The starting design is a 65-residue minibinder that lies against an acetyltransferase from Acinetobacter, pairing its own strands with strands of the target. All structures and changes in binding described here are computational predictions, unconfirmed by measurement.

The target sequence, which may be one domain of the enzyme, is: MAYFSLSFKEVTLNPEKVSRTLIRKLDGFSKHATTVKAFLIGQIGKNSLVADNPLCLQDILKEAYNAIAQAQALVGGRIVILECEDTPKLIELYERHGYKILEIAEESSLKTMYTSIIE

The starting binder sequence is: MRRWRRFRRADSSYGLNLRRDPSGEPHIFFPLLAPGEPFDEALADRIADAALAGEPPLPDFVDLN

This is the structural model for those sequences.
Amino acid sequence: MAYFSLSFKEVTLNPEKVSRTLIRKLDGFSKHATTVKAFLIGQIGKNSLVADNPLCLQDILKEAYNAIAQAQALVGGRIVILECEDTPKLIELYERHGYKILEIAEESSLKTMYTSIIE
Amino acid sequence: MRRWRRFRRADSSYGLNLRRDPSGEPHIFFPLLAPGEPFDEALADRIADAALAGEPPLPDFVDLN
Repeated sequence: MAYFSLSFKEVTLNPEKVSRTLIRKLDGFSKHATTVKAFLIGQIGKNSLVADNPLCLQDILKEAYNAIAQAQALVGGRIVILECEDTPKLIELYERHGYKILEIAEESSLKTMYTSIIE
Repeated sequence: MRRWRRFRRADSSYGLNLRRDPSGEPHIFFPLLAPGEPFDEALADRIADAALAGEPPLPDFVDLN
């Protein structure tokens, strides 16, 4: 067994570290936007007591994207974010799955990472 | 079977975010099963209850975040 959780979040961008080109892509209209709205994958986990659990992060993310696509069809949305521990292993893991660091204004022990759901 | 309905019946509210931050934003939990794996409703309920309490993931689960 594995699980994920979904919610919706508005994040404040760090204007010193996020380019105006990226801001426009994330907002969809303005390169001067200060906040963006995103679908948040809040928690991700799998049963570690099962020897050789065949579920992987890609399986979990695929199901999350399926659920997000249904929500997006009703209410819109441009990006998906997650918040992971600031370790090279986890950052590299999510980078292999198409995520990039999103520099936010809020100070946190967690790293915010994003991917676009709009082509 | 629709996983969303099972979670709605097992958890009648979006109170899954009781210990995240003062904003109290709700979170919806989705279970996934391996091929041929039976649905363990008691385990899914324990995961949801732990999340509502703001406790760490169960010792039989690894947080990938």

The binder's third strand runs beside the target's N-terminal strand, with binder Ile28, Phe30 and Leu32 forming backbone hydrogen bonds to target Leu6, Phe4 and Ala2. The binder's tail, from Asp60 to Asn65, includes its fourth strand and follows the target from Ser48 back to Gly42. Binder Phe61 bridges these regions, touching target Met1, Tyr3, Lys46 and Asn47. Each design is compared with the parent sequence, meaning the best one so far, and only swaps that improve on it are carried forward.

Swapping alanine 51 to glutamate, in the binder's helix, is predicted to be binding-neutral. Alanine hardly reaches target Gln43, whereas glutamate rests against it, though without forming a hydrogen bond. The added contact alone seems worth little, and the parent sequence stands.

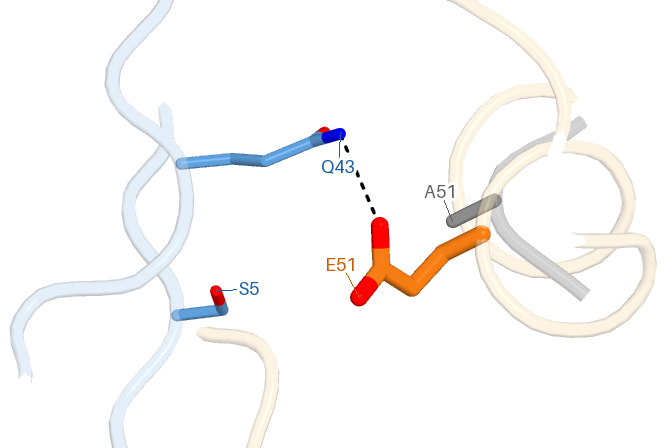
Binder alanine 51 to glutamate is shown near target Ser5 and Gln43, with the old side chain gray, the new one orange and target residues blue. In every panel, a dashed line is a polar contact in that particular model; the discussion ignores those that don't recur across predictions.

The design combining leucine 32 to asparagine with phenylalanine 61 to valine is computed to destabilize binding. In the parent, binder Leu32 sits among target Ala2, Phe4, Ile60 and Glu63, while binder Phe61 fills its bridging site. The variant cannot be placed reliably, so its contacts are unknown. Removing nonpolar bulk is a plausible cause, but neither swap can be singled out.

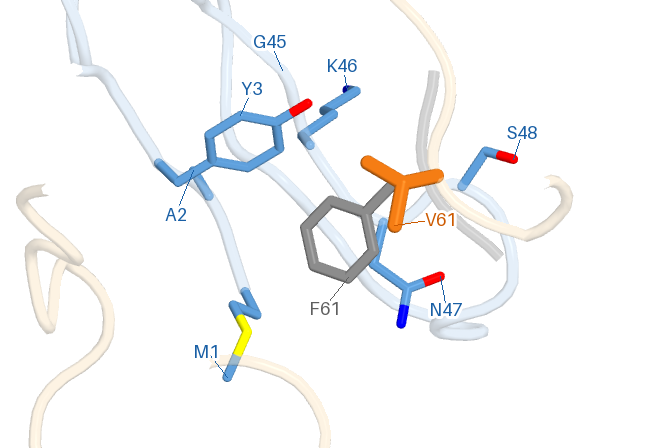
Binder phenylalanine 61 to valine is shown with target Met1, Tyr3, Lys46 and Asn47.

With aspartate 63 changed to leucine, predicted binding is better. On the binder's fourth strand, aspartate only grazes target Ile44 and Gly45, while leucine lies against target Gln43. Binder Asn65 also gains a hydrogen bond to the backbone of target Glu83 and contacts with target Cys84 and Tyr94. Leucine suits a strand better than aspartate and may help seat the tail. This becomes the parent sequence.

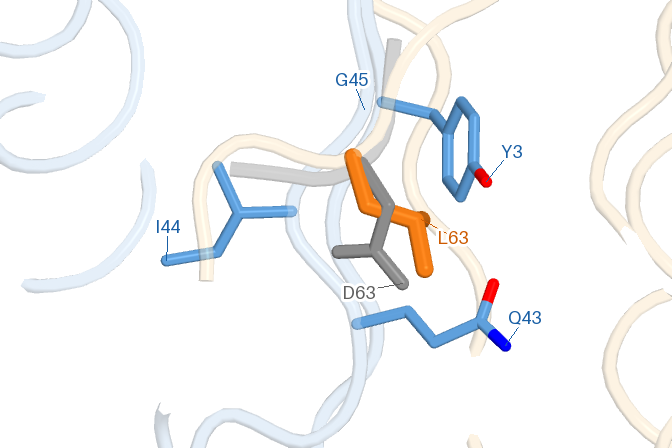
Binder aspartate 63 to leucine is shown beside target Gln43, Ile44 and Gly45.

Leucine 32 to isoleucine with phenylalanine 61 to glutamate is a predicted loss for binding. Isoleucine keeps leucine's contacts and adds target Leu55, but glutamate retains only a faint touch on target Tyr3. Binder Asp60 and Val62 lose their backbone pairing with target Ser48 and Lys46. This suggests that replacing the ring with a charge loosens the tail, although the swaps are not separated.

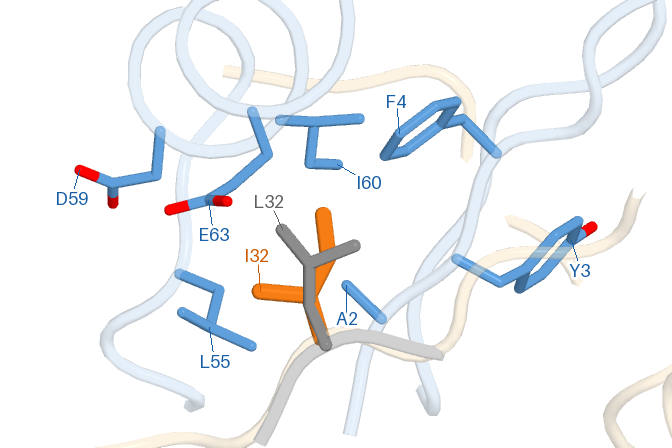
Binder leucine 32 to isoleucine is shown among target Phe4, Leu55, Ile60 and Glu63.

Changing aspartate 60 to glutamate and leucine 63 to phenylalanine is modelled as neutral for binding. Binder residue 60 still bonds to target Ser48 through its backbone and touches target Leu49, and binder residue 63 still meets target Gln43. The larger side chains find no new partners.

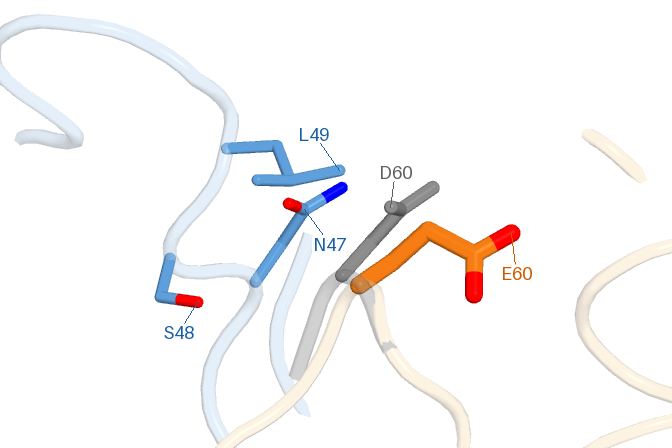
Binder aspartate 60 to glutamate is shown with target Asn47, Ser48 and Leu49.

Under the swap of isoleucine 47 to leucine, binding is expected to be better. Both side chains reach from the binder's helix to target Tyr3. Binder Ala51 gains contact with target Gln43, while binder Phe29 loses target Ser5. A small adjustment of the helix is possible, but the contacts do not clearly explain the gain. Leu47 joins the parent sequence.

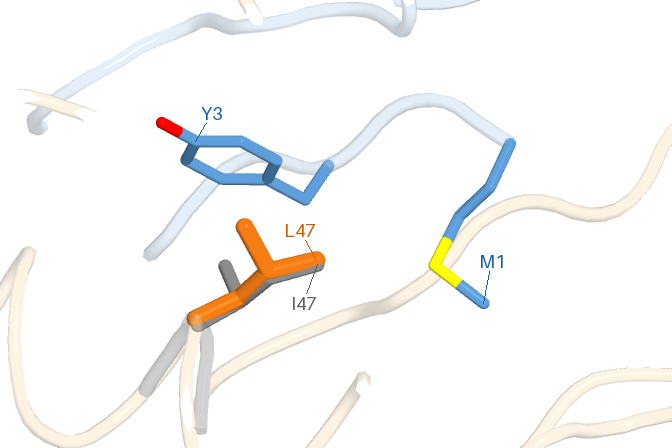
Binder isoleucine 47 to leucine is shown near target Met1 and Tyr3.

Histidine 27 to isoleucine with proline 31 to isoleucine is a large predicted gain for binding. Both lie on the binder's third strand. Ile27 adds target Ser5 to histidine's contact with target Ser7, and Ile31 rests on target Met1, where proline only brushed target Ala2 and Tyr3. Binder Phe29 trades target Tyr3 for Ser5, and binder Asp60 gains a backbone bond to target Leu49. Isoleucine favors strands, whereas proline lacks an amide hydrogen and disrupts them, so a more regular strand may explain the result. Both swaps are carried forward.

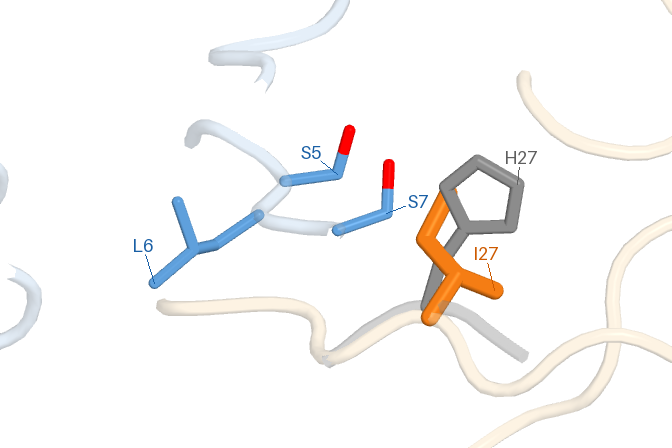
Binder histidine 27 to isoleucine is shown beside target Ser5, Leu6 and Ser7.

The swap of phenylalanine 29 to tryptophan is computed to be destabilizing for binding. The larger ring keeps target Ser5 and adds target Tyr3, but binder Ile27 loses target Ser7 and binder Asp60 loses its bond to target Leu49. Extra bulk midway along the third strand may disturb the fit elsewhere.

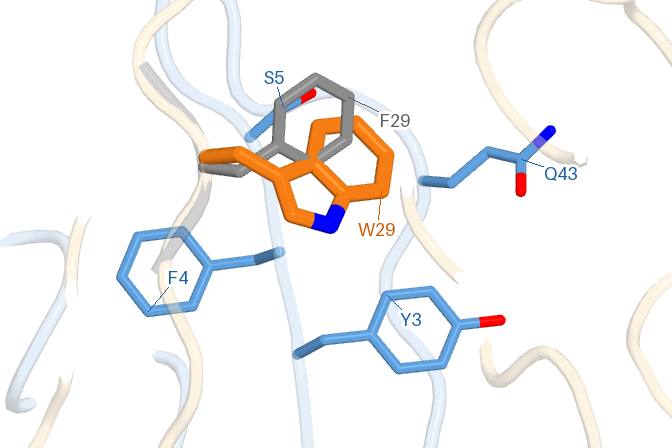
Binder phenylalanine 29 to tryptophan is shown with target Tyr3, Ser5 and Gln43.

With aspartate 60 changed to arginine and leucine 64 to methionine, modelled binding is worse. In the binder's tail, arginine keeps the backbone bonds to target Ser48 but loses the one to target Leu49. Methionine preserves leucine's contacts with target Ile44, Lys46 and Leu57 and also reaches target Ile60. Either the charge reversal or methionine's flexibility could be responsible.

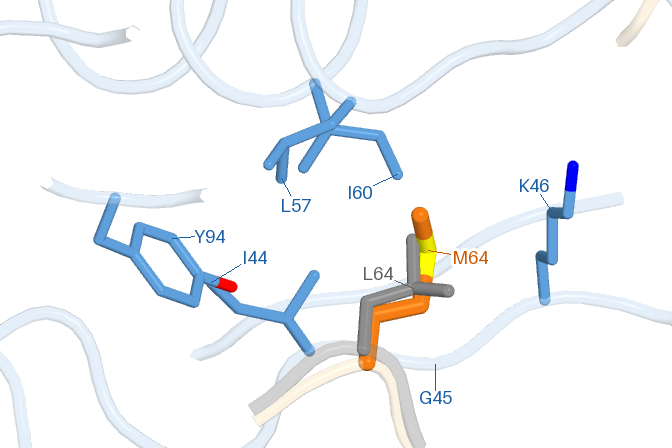
Binder leucine 64 to methionine is shown among target Ile44, Lys46, Leu57, Ile60 and Tyr94.

Alanine 34 to glutamine is binding-neutral in the prediction. This binder loop residue keeps its contact with target Pro54 and extends to target Leu55, while the bond from binder Asp60 to target Leu49 disappears. A longer polar side chain here appears to offer no net benefit.

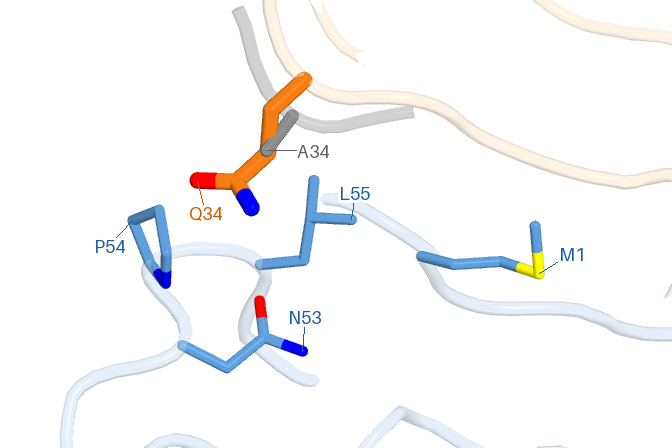
Binder alanine 34 to glutamine is shown near target Pro54 and Leu55.

The design pairing tyrosine 14 to methionine with isoleucine 28 to valine is predicted to stabilize binding. On the binder's second strand, methionine settles against target Glu63, which tyrosine scarcely reached, and binder Ser12 gains a hydrogen bond to the same residue. Valine preserves the backbone bond to target Leu6. Closer contact with the target's helix may outweigh the lost contact with target Ala2 and bond to target Leu49, though neither swap is tested alone. Both enter the parent sequence.

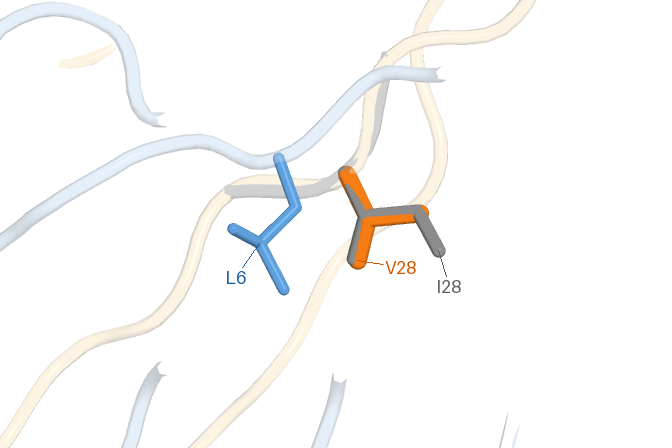
Binder isoleucine 28 to valine is shown beside target Leu6.

Under leucine 47 to isoleucine and alanine 51 to glutamate together, predicted binding is better. Binder residue 47 stays on target Tyr3. Where alanine hardly met target Gln43, glutamate now lies against it and hydrogen-bonds to its backbone and to target Ser5. Binder Leu32 regains target Ala2, while binder Ser12 loses its bond to target Glu63. Glu51 alongside Ile47 was neutral in the starting binder, so the intervening swaps may have positioned the carboxylate to accept these bonds. This design becomes the parent sequence.

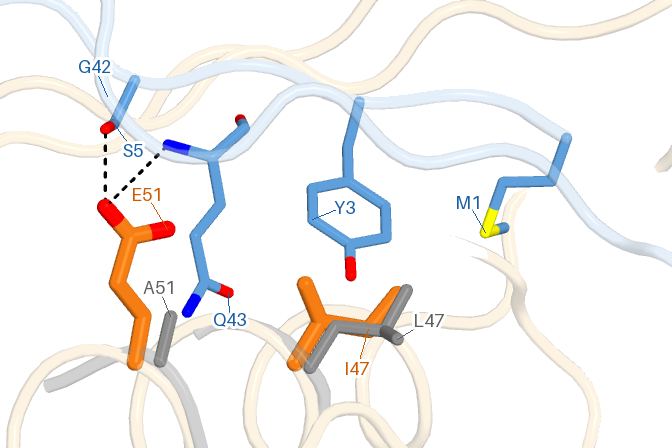
Binder alanine 51 to glutamate and leucine 47 to isoleucine are shown with target Tyr3, Ser5 and Gln43.

Returning isoleucine 27 to histidine is expected to be binding-neutral. Histidine keeps target Ser7 but gives up target Ser5, and a salt bridge between binder Asp21 and target Lys9 is lost. This tolerance suggests that the earlier large gain owed more to replacing binder Pro31, although the surrounding sequence has since changed. The parent keeps Ile27.

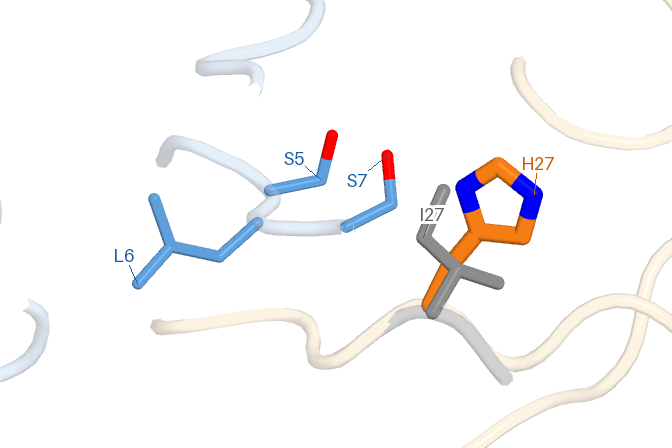
Binder isoleucine 27 to histidine is shown beside target Ser5, Leu6 and Ser7.

Shortening isoleucine 31 to valine is computed to be neutral for binding. Valine still touches target Met1, though binder Leu33 no longer does, and binder Glu51 loses its bond to the backbone of target Gln43. Either branched, strand-favoring side chain appears adequate.

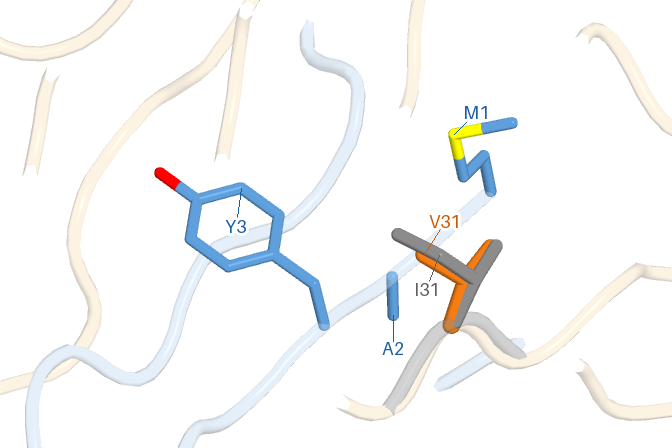
Binder isoleucine 31 to valine is shown with target Met1, Ala2 and Tyr3.

With leucine 33 changed to valine and phenylalanine 61 to lysine, predicted binding is far worse. Valine leaves target Met1 and only skims target Leu55. Lysine keeps target Tyr3 but loses the ring's contacts with target Met1, Lys46 and Asn47. Both swaps thus uncover target Met1, a likely cost, and a positive charge may be unwelcome near target Lys46. Their separate contributions are unknown.

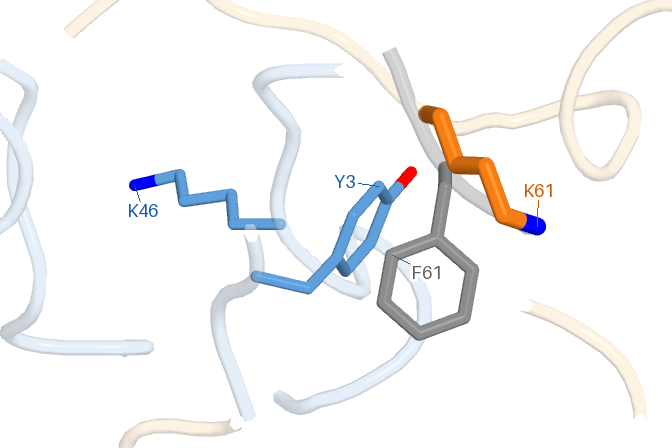
Binder phenylalanine 61 to lysine is shown near target Tyr3 and Lys46, with the old binder laid onto the new pose.

Aspartate 40 to serine is modelled as binding-neutral. Aspartate in this binder loop only grazes target Met1, and serine makes no consistent contact, as fits a position peripheral to the interface.

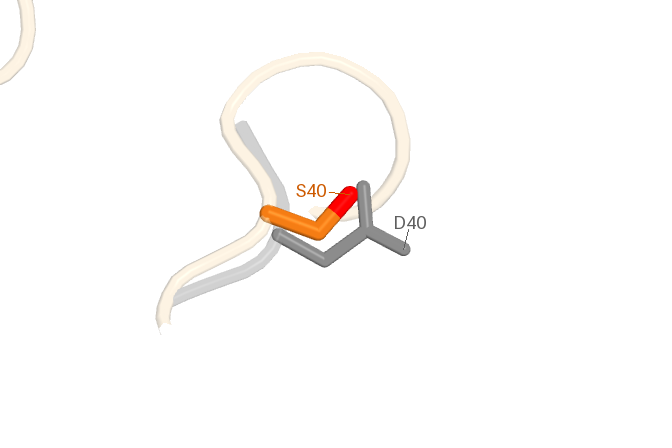
Binder aspartate 40 to serine is shown with no target residue close enough to be drawn.

The swap of leucine 33 to phenylalanine is predicted to destabilize binding. Both side chains meet target Met1 from the end of the binder's third strand, and binder Ile31 even gains contact with target Tyr3. The contacts do not explain the loss, though a rigid ring may fit less comfortably than leucine.

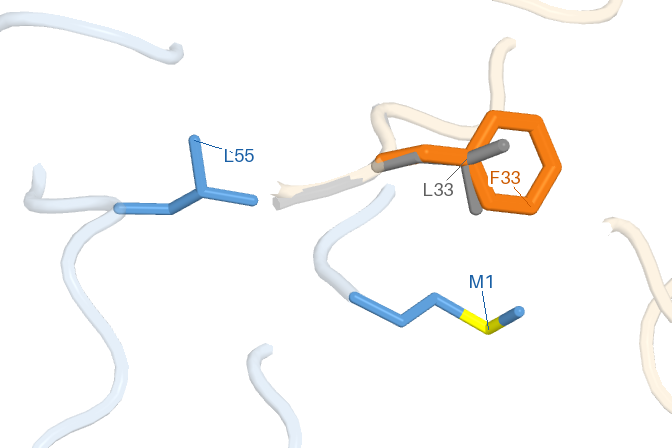
Binder leucine 33 to phenylalanine is shown near target Met1 and Leu55.

Under aspartate 60 to glutamate and valine 62 to threonine, computed binding is essentially unaffected. Both tail positions keep their backbone pairing. Threonine, similar to valine in shape, turns a simple contact with target Ser48 into a hydrogen bond, while binder Glu51 loses its bond to target Gln43. The new bond may do little more than replace one to water.

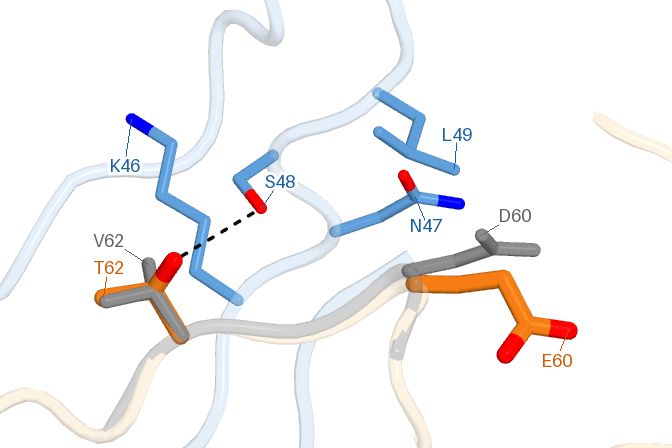
Binder aspartate 60 to glutamate and valine 62 to threonine are shown with target Lys46, Ser48 and Leu49.

Arginine 9 to serine with phenylalanine 61 to tyrosine is predicted to be binding-neutral. On the binder's first strand, arginine forms a salt bridge with target Glu63 but sits near the like charge of target Lys62. Serine gives up both and hydrogen-bonds to target Glu63 and Asn66. Tyrosine retains all of phenylalanine's contacts and adds a hydrogen bond to target Asn47, which suggests that either ring serves. The parent sequence stands.

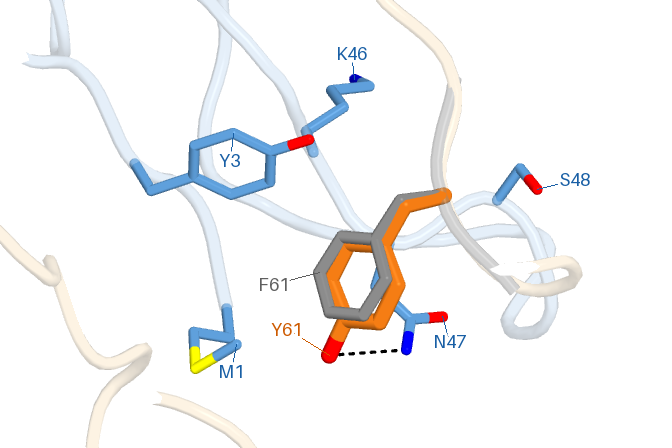
Binder phenylalanine 61 to tyrosine is shown among target Met1, Tyr3, Lys46 and Asn47.

The best design overall carries Met14, Ile27, Val28, Ile31, Glu51 and Leu63, with position 47 back at its original isoleucine. It is predicted to bind far better than the starting design, and its interface is modelled with confidence.

Its sequence is: MRRWRRFRRADSSMGLNLRRDPSGEPIVFFILLAPGEPFDEALADRIADAELAGEPPLPDFVLLN

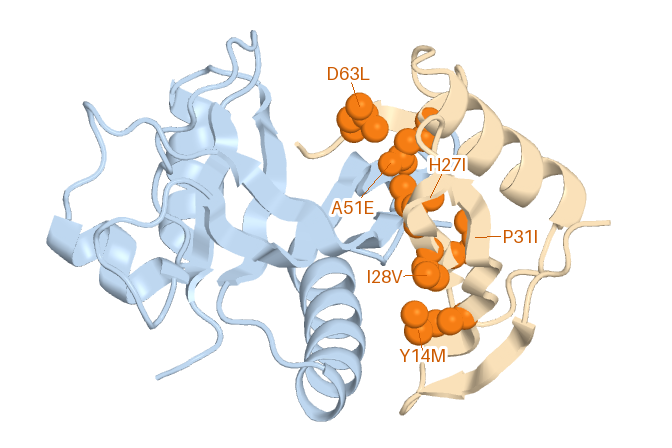
The whole final complex is shown with the target pale blue, the binder pale orange and the side chains that differ from the start as orange spheres.

Against this target, the predictions favor backbone pairing through binder positions 28, 30 and 32 and along the tail at 60, 62 and 64. Nonpolar side chains support that pairing: binder Phe30 and Leu32 cover target Phe4, binder Leu64 meets target Ile44 and Leu57, and binder Ile47 rests on target Tyr3. Around target Met1, the favored binder residues are isoleucine or valine at 31, leucine at 33, and phenylalanine or tyrosine at 61. Beside target Gln43, binder position 63 suits leucine or phenylalanine, and glutamate at 51 appears useful when it can form hydrogen bonds. Binder Met14 and Val28 are favored as a pair, while positions 27, 34 and 40 tolerate the alternatives tried.

The predictions argue against tryptophan at binder position 29, phenylalanine at 33, aspartate at 63, arginine at 60 combined with methionine at 64, and probably proline at 31. Every design that removes the aromatic ring at 61 also fares worse, though each carries a second swap. Added contacts alone are an unreliable guide, and the favored side chains are those that fit while leaving the strand pairing intact.